The starting design is a 94-residue minibinder that lays its second and third helices against strands and loops of a lamin tail domain-containing protein from the Terrabacteria group. All structures and binding effects here come from computation, not experiment.

Target: MEHRMANVEITQIYNNPSGRDSLDKEYIVIKNTTRDQKISMKGWIVSDMTPTGKDTHLFYFPEVVNSGFWTLDPGEVIFLMTGSGTNKFLAGTQEYPPQFHFYMQRAAFVWNNPGDTAYLRLPNGEFVHWMKVP

Starting design: SAAEALREFLRDFQELVDVAEASDDPEVSGYAAALREFVEQFSGISSPRELLAFFDQIKRNIEEDFDGDDEDQRAFLRAFRKLIRSGKRLRRAL

Predicted structure:
Amino acid sequence: MEHRMANVEITQIYNNPSGRDSLDKEYIVIKNTTRDQKISMKGWIVSDMTPTGKDTHLFYFPEVVNSGFWTLDPGEVIFLMTGSGTNKFLAGTQEYPPQFHFYMQRAAFVWNNPGDTAYLRLPNGEFVHWMKVP
Amino acid sequence: SAAEALREFLRDFQELVDVAEASDDPEVSGYAAALREFVEQFSGISSPRELLAFFDQIKRNIEEDFDGDDEDQRAFLRAFRKLIRSGKRLRRAL
């Protein structure tokens, strides 16, 4: 029993183990997997957890994007970039789903240690989903 | 006023960037590029509340990465604490 199906899931980790790419090419993907629930993610937390259980690189989802309250709607995805940038929402096209871009504002790679685990938590700290760093 | 508080916050942020760029400690000076990129993003932020939210993430990152191991880190952290204070004043002025 590793994890349960969740309404919001980490679906991919695009890491940079060779260190050749820029920080804006390291990111994780998070998706609303429901058919019909709009999910407010204000204050939800992403972290990098070491094999010893140390919780690092905390990122908190903000209350607003483009000066407006936001929800992650069914089928929408989040790209959480390691590097710096301005949070935004991009309407979907035939080639990609509607998506948010958020930024951890880090100066160094986060997902570059195989054996660590990416965790997604509610604001109260309750775990929602996880994915092992490849 | 909120306008005066914002001006003070942005001045303190630029000072933090300048201290980082002048540092001989590679961890501090290496961080300057990330701070410059954050400052460049200011033009895309439509409100002081969004600016403070971005700063809150930067604040967490700096608090995790630096503990004052050398004189350059301590100088950087002094500029950072000044910025924290002006950020608090800005938040109260909103």
């Amino acid at each position: 029993m590793e994890h349960r199906m969740a309404n919001v899931e980490i679906t991919q980790i695009y890491n940079n183990p060779s260190g050749r790419d820029s920080l804006d090419k390291e990111y994780i993907v998070i998706k609303n997997t429901t058919r019909d629930q709009k999910i407010s993610m204000k204050g939800w937390i992403v972290s990098d957890m070491t094999p010893t259980g140390k919780d690092t690189h905390l990122f908190y989802f903000p209350e607003v994007v483009n000066s407006g309250f936001w929800t992650l709607d069914p089928g929408e995805v989040i790209f959480l970039m390691t590097g710096s940038g301005t949070n935004k929402f991009l309407a979907g096209t035939q080639e990609y789903p509607p998506q948010f871009h958020f930024y951890m504002q880090r100066a160094a790679f986060v997902w570059n240690n195989p054996g660590d685990t990416a965790y997604l938590r509610l604001p109260n700290g309750e775990f929602v989903h996880w994915m092992k760093v490849p | 006023s909120a306008a005066e508080a914002l001006r003070e916050f942005l001045r303190d942020f630029q000072e933090l960037v300048d201290v980082a760029e002048a540092s001989d400690d590679p961890e501090v000076s290496g961080y300057a590029a990330a701070l410059r990129e954050f400052v460049e993003q200011f033009s895309g932020i439509s409100s002081p509340r969004e600016l403070l939210a971005f700063f809150d993430q930067i604040k967490r990152n700096i608090e995790e990465d630096f503990d004052g191991d050398d004189e350059d880190q301590r100088a950087f952290l002094r500029a950072f604490r000044k910025l924290i204070r002006s950020g608090k004043r800005l938040r109260r002025a909103l």

Helix 3 makes most of the contacts. Its Q57, N61 and E64 hydrogen-bond to the target's backbone, E64 and D65 form salt bridges with target R106, and E50 meets the target's V64–S67 loop. Helix 2 lies against target S84–T86 and A107. Each mutant edits the running best binder, initially this design, and is compared with it.

The mutant E37->I/R60->Y underperforms in silico. Isoleucine still touches target S84 but cannot hydrogen-bond to it as glutamate does, and the new tyrosine only grazes target Y60, where arginine rests against it. Either loss could matter.

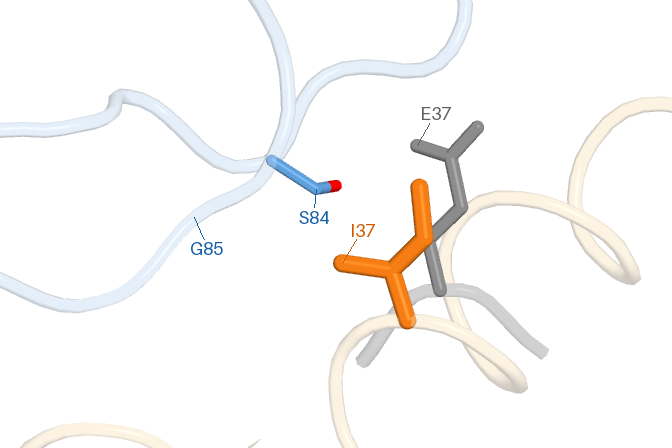
E37->I beside target S84 and G85, with the old side chain gray, the new one orange and target residues blue. Dashes in these pictures mark polar contacts in a single prediction; the discussion ignores those that don't recur across predictions.

With F38->L/I58->Q/E64->D, predicted binding is far weaker, and the binder cannot be placed reliably. In the running best, I58 touches target Q105, F38 skims it, and E64 reaches both target R106 and the backbone of target H57. Aspartate may be too short for that job, though the other edits could share the blame.

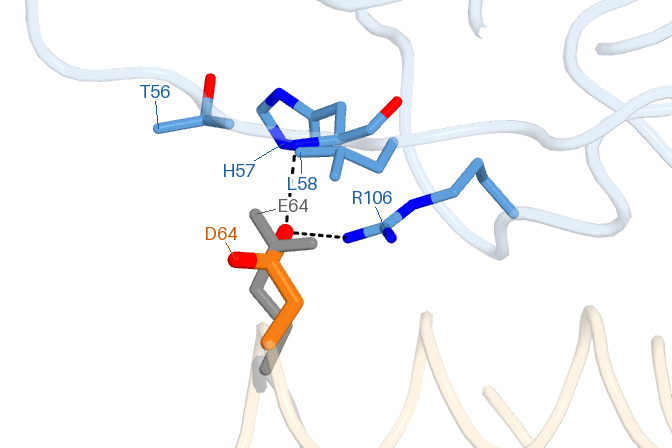
E64->D with target T56, H57, L58 and R106.

R60->L/N61->V is predicted to bind more weakly. Leucine preserves the contact with target Y60, but valine gives up asparagine's hydrogen bonds to target R106 and the backbone of M104 and Q105. Valine's nonpolar side chain makes it the likelier cause.

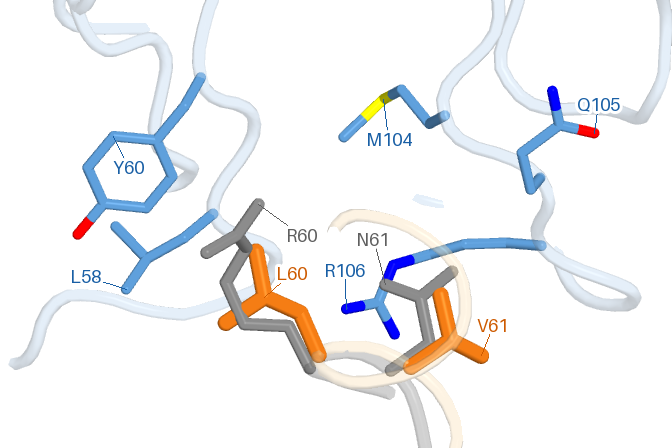
N61->V and R60->L among target Y60, M104, Q105 and R106.

Q41->M/I58->Y is predicted to be harmful. Tyrosine adds hydrogen bonds to target S84 and Q105, but methionine loses glutamine's bonds to target T86, and binder E37 loses its bond to S84. The new bonds apparently do not compensate.

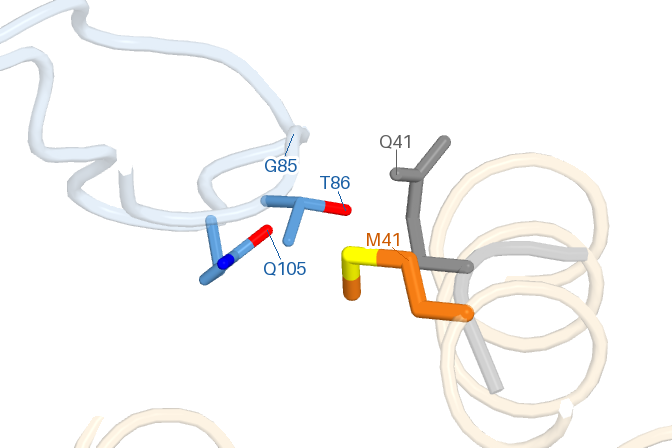
Q41->M near target G85, T86 and Q105.

F38->S/V39->L outperforms the starting design in silico and becomes the running best. Serine, like the phenylalanine it replaces, hardly meets the target, and binder position 39 has no lasting contact with it before or after. The contacts do not explain the gain.

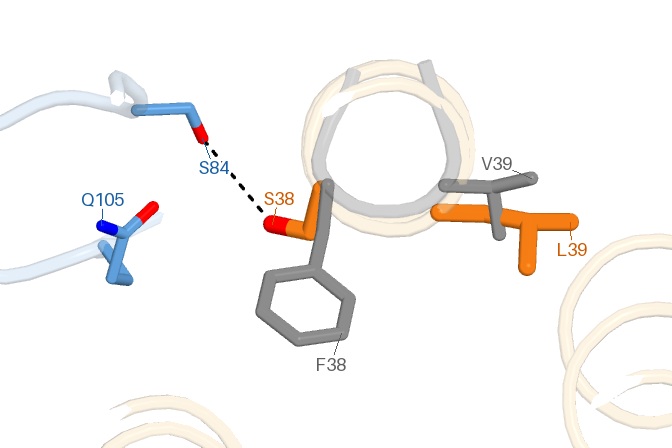
F38->S and V39->L with target S84 and Q105.

Predicted binding is much weaker with Q41->M/R60->P. Methionine again cannot supply glutamine's hydrogen bonds, proline only brushes target Y60, and binder Y31 and A34 lose touch with target A107. Proline lacks the backbone NH that a helix relies on, so it may distort helix 3.

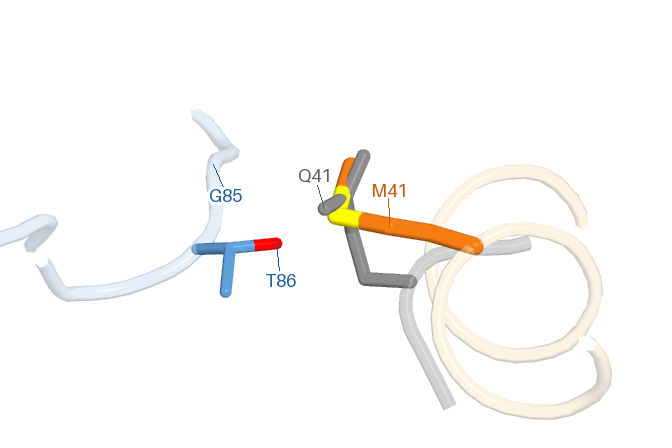
Q41->M beside target G85 and T86.

A53->L/E64->K/D65->G underperforms badly in silico, leaving no trustworthy model of the complex. Binder A53 only skims target P62, but E64 and D65 are the acidic partners of target R106. Removing both and placing a positive charge nearby probably turns attraction into repulsion.

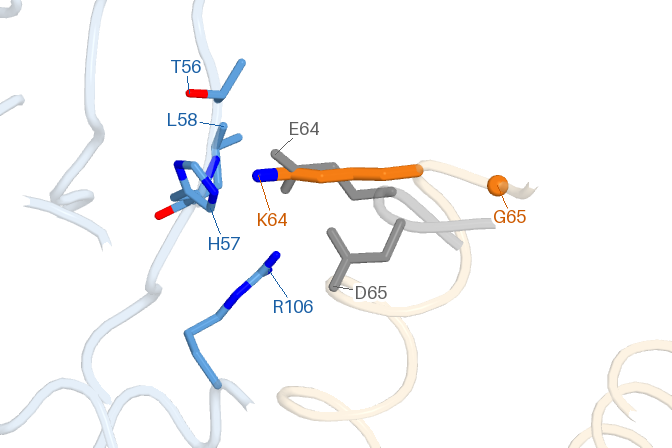
E64->K and D65->G laid onto the earlier design's pose, near target H57 and R106.

E50->Y/N61->E is predicted to be very harmful, and its placement is likewise uncertain. Both original side chains bond to the target's backbone, E50 at N66 and S67, and N61 at M104 and Q105. Tyrosine is bulkier and uncharged, while glutamate lacks asparagine's hydrogen-bond donor, so both anchors may be disrupted.

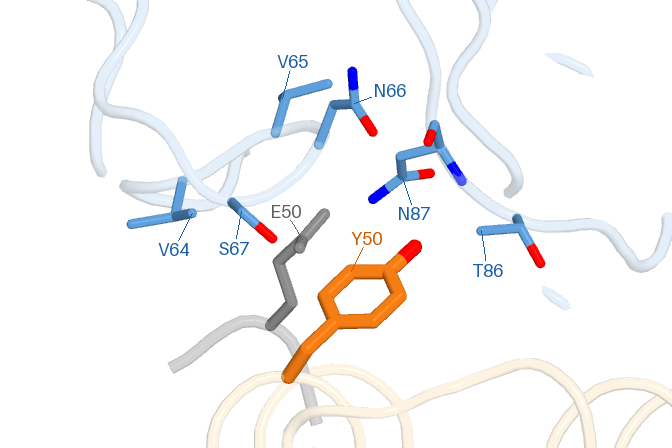
E50->Y laid onto the earlier design's pose, beside target V64, V65, N66 and S67.

The single edit S47->D is predicted to bind more tightly and is carried forward. This binder loop position touches target S67 before and after, while binder S46 loses its hydrogen bond to that residue. The contacts offer no clear reason, though aspartate just ahead of a helix often stabilizes its first turn.

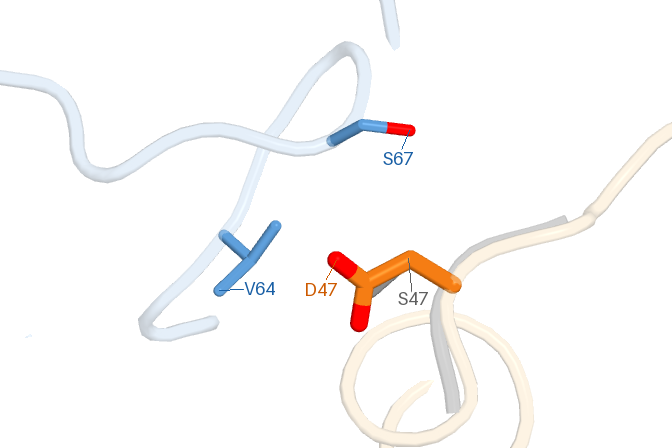
S47->D near target V64 and S67.

Predicted binding is stronger with Y31->W/Q41->N/F54->I, and all three edits join the running best. Tryptophan keeps the contact with target A107 and isoleucine the one with target Q105, while the shorter asparagine gives up hydrogen bonds to target G85 and T86. Elsewhere, the backbone of binder A34 now bonds to target S84, and binder I45 and Q57 gain contact with target T86 and Q105, respectively. The helices may seat better, but no single edit can be credited.

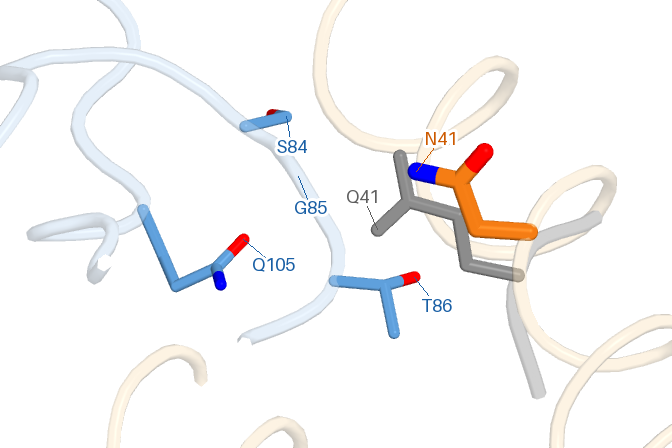
Q41->N with target S84, G85, T86 and Q105.

N61->E/E64->Y is predicted to bind far more weakly. Glutamate forms a salt bridge with target R106 and a hydrogen bond to target H57, but loses asparagine's bonds to the backbone of target M104 and Q105. Tyrosine leans on target T56 and H57 without E64's salt bridge or backbone bond. Moving the charge along the helix seems a poor substitute for the original network.

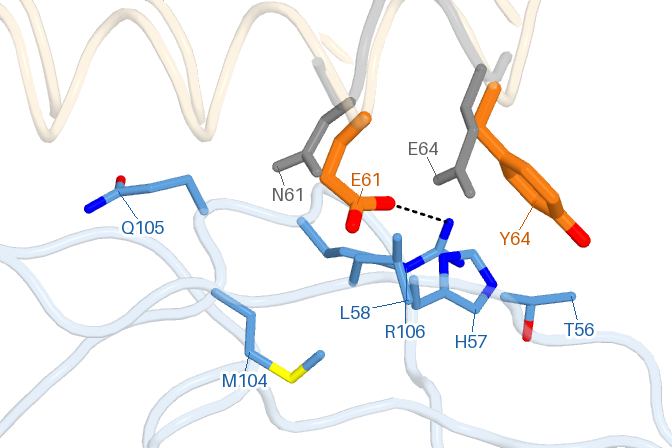
N61->E and E64->Y among target T56, H57, M104, Q105 and R106.

In silico, G30->S/I54->K underperforms. Binder position 30 stays at the fringe of target A107. Lysine keeps the contact with target Q105 and adds a bond to the backbone of target G85, but binder I45 parts from target T86. Confining a charge here may cost more than the bond returns.

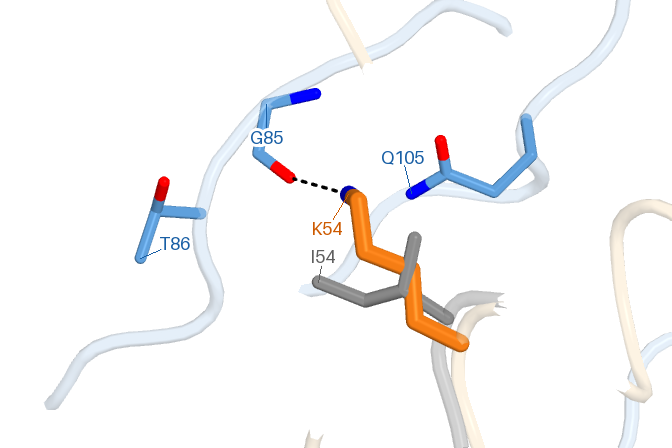
I54->K near target G85, T86 and Q105.

G30->S/Q57->N gives weaker predicted binding. Asparagine, one carbon shorter than glutamine, still reaches target F59 and the backbone of Y60, but loses the backbone bond to target L58 and the contact with Q105. Lost reach is a plausible cause, although G30->S, shared with the previous mutant, cannot be ruled out.

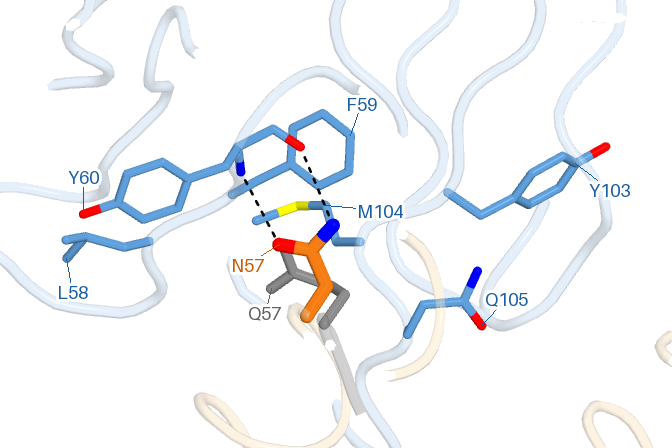
Q57->N beside target L58, F59, Y60 and Q105.

E37->K/P48->V/I58->T leaves predicted binding about the same, so the running best stands. Lysine gains a salt bridge with target D24 and a bond to the backbone of target S84, threonine largely withdraws from target Q105, and binder position 48 stays off the interface. The effects may cancel, or each may be small.

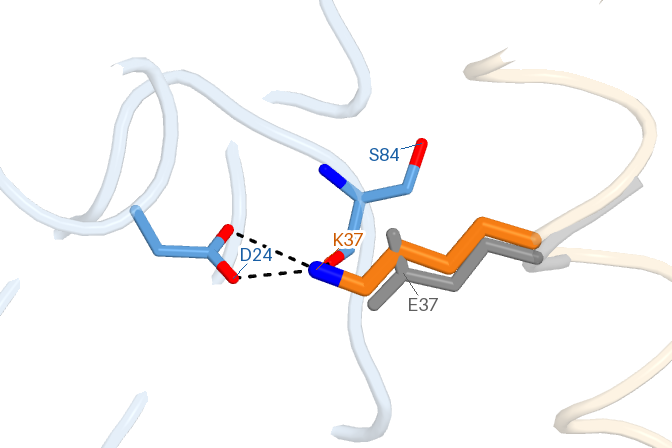
E37->K with target D24 and S84.

W31->F/E64->K is predicted to be severely harmful. The smaller ring hardly reaches target A107, and lysine makes no lasting contact where glutamate engages target H57 and R106. As with the earlier lysine at this position, charge reversal beside an arginine is the leading suspect.

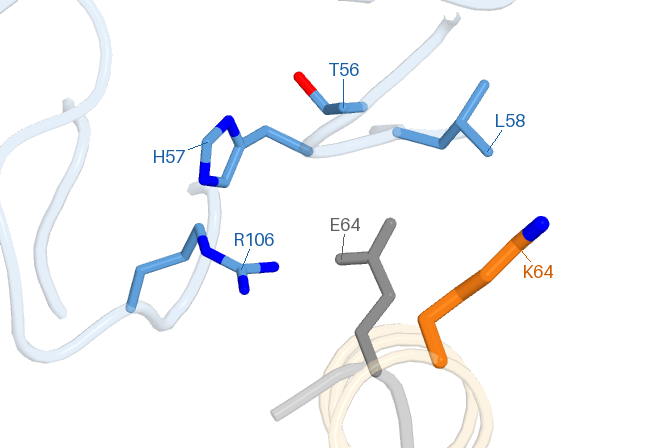
E64->K near target T56, H57, L58 and R106.

On its own, E37->K is predicted to be harmless but no better, and it is not kept. The salt bridge with target D24 and the backbone bond to target S84 both reappear. An added salt bridge need not pay, perhaps because water already satisfies both charges.

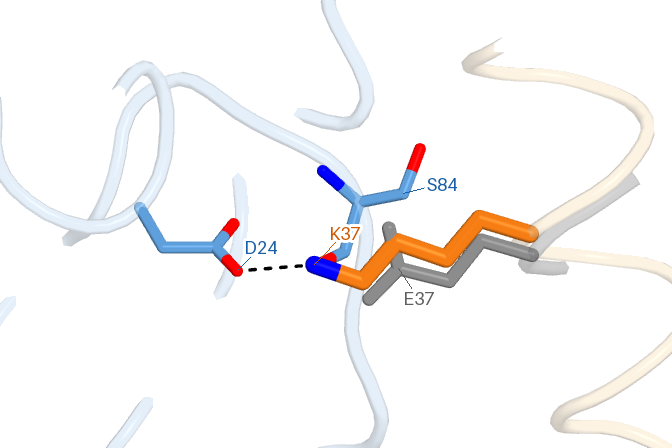
E37->K beside target D24 and S84.

R49->W/R60->V roughly matches the running best in silico and is not carried forward. Tryptophan loses arginine's contact with target V64, while valine still rests against target Y60. Neither arginine appears essential, though new hydrogen bonds elsewhere, to target S67 and L58, may mask a cost.

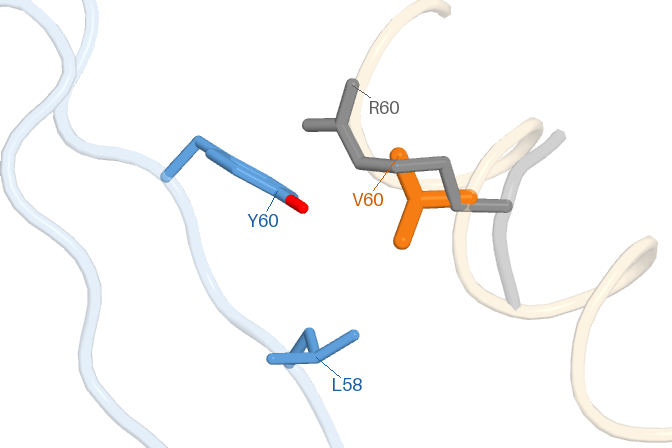
R60->V with target L58 and Y60.

With E50->W/N61->Q, predicted binding is far weaker, and no dependable arrangement of the complex emerges. Tryptophan cannot mimic glutamate's bonds to the backbone of target N66 and S67, and glutamine may carry its amide too far for target M104 and Q105. The two effects cannot be separated.

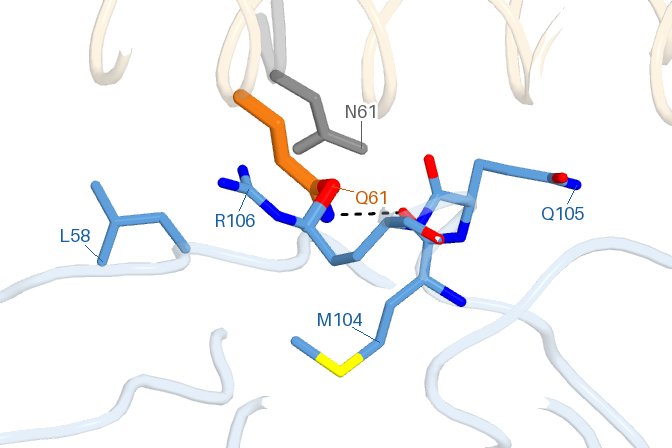
N61->Q among target L58, M104, Q105 and R106.

The overall best design carries Y31->W/F38->S/V39->L/Q41->N/S47->D/F54->I. It far outperforms the starting design in silico, and its interface is modelled with confidence.

Final design: SAAEALREFLRDFQELVDVAEASDDPEVSGWAAALRESLENFSGISDPRELLAIFDQIKRNIEEDFDGDDEDQRAFLRAFRKLIRSGKRLRRAL

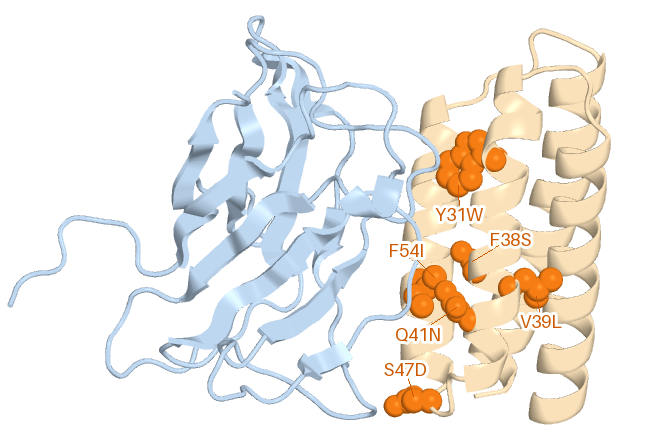
The whole final complex, with the target pale blue, the binder pale orange and side chains that differ from the start as orange spheres.

Against this target, the predictions favor a polar face on helix 3 with side chains of well-matched length. Binder Q57 offers a long amide to the backbone of target L58 and Y60, and N61 a short one to that of target M104 and Q105. Acidic E64 and D65 pair with target R106, and E50 holds the backbone of target N66 and S67. Every mutant that alters one of these five fares worse, though always with more than one edit present.

Around that core, the favored binder has a large aromatic at 31 against target A107, isoleucines at 54 and 58 against target Q105, and aspartate at 47, the only gain traced to a single edit. Binder S38, L39 and N41 belong to favored combinations, while positions 37, 49 and 60 tolerate some substitutions. The predictions argue against a positive charge near target R106, proline in the middle of helix 3, and trading that helix's bonds to the target backbone for bulk.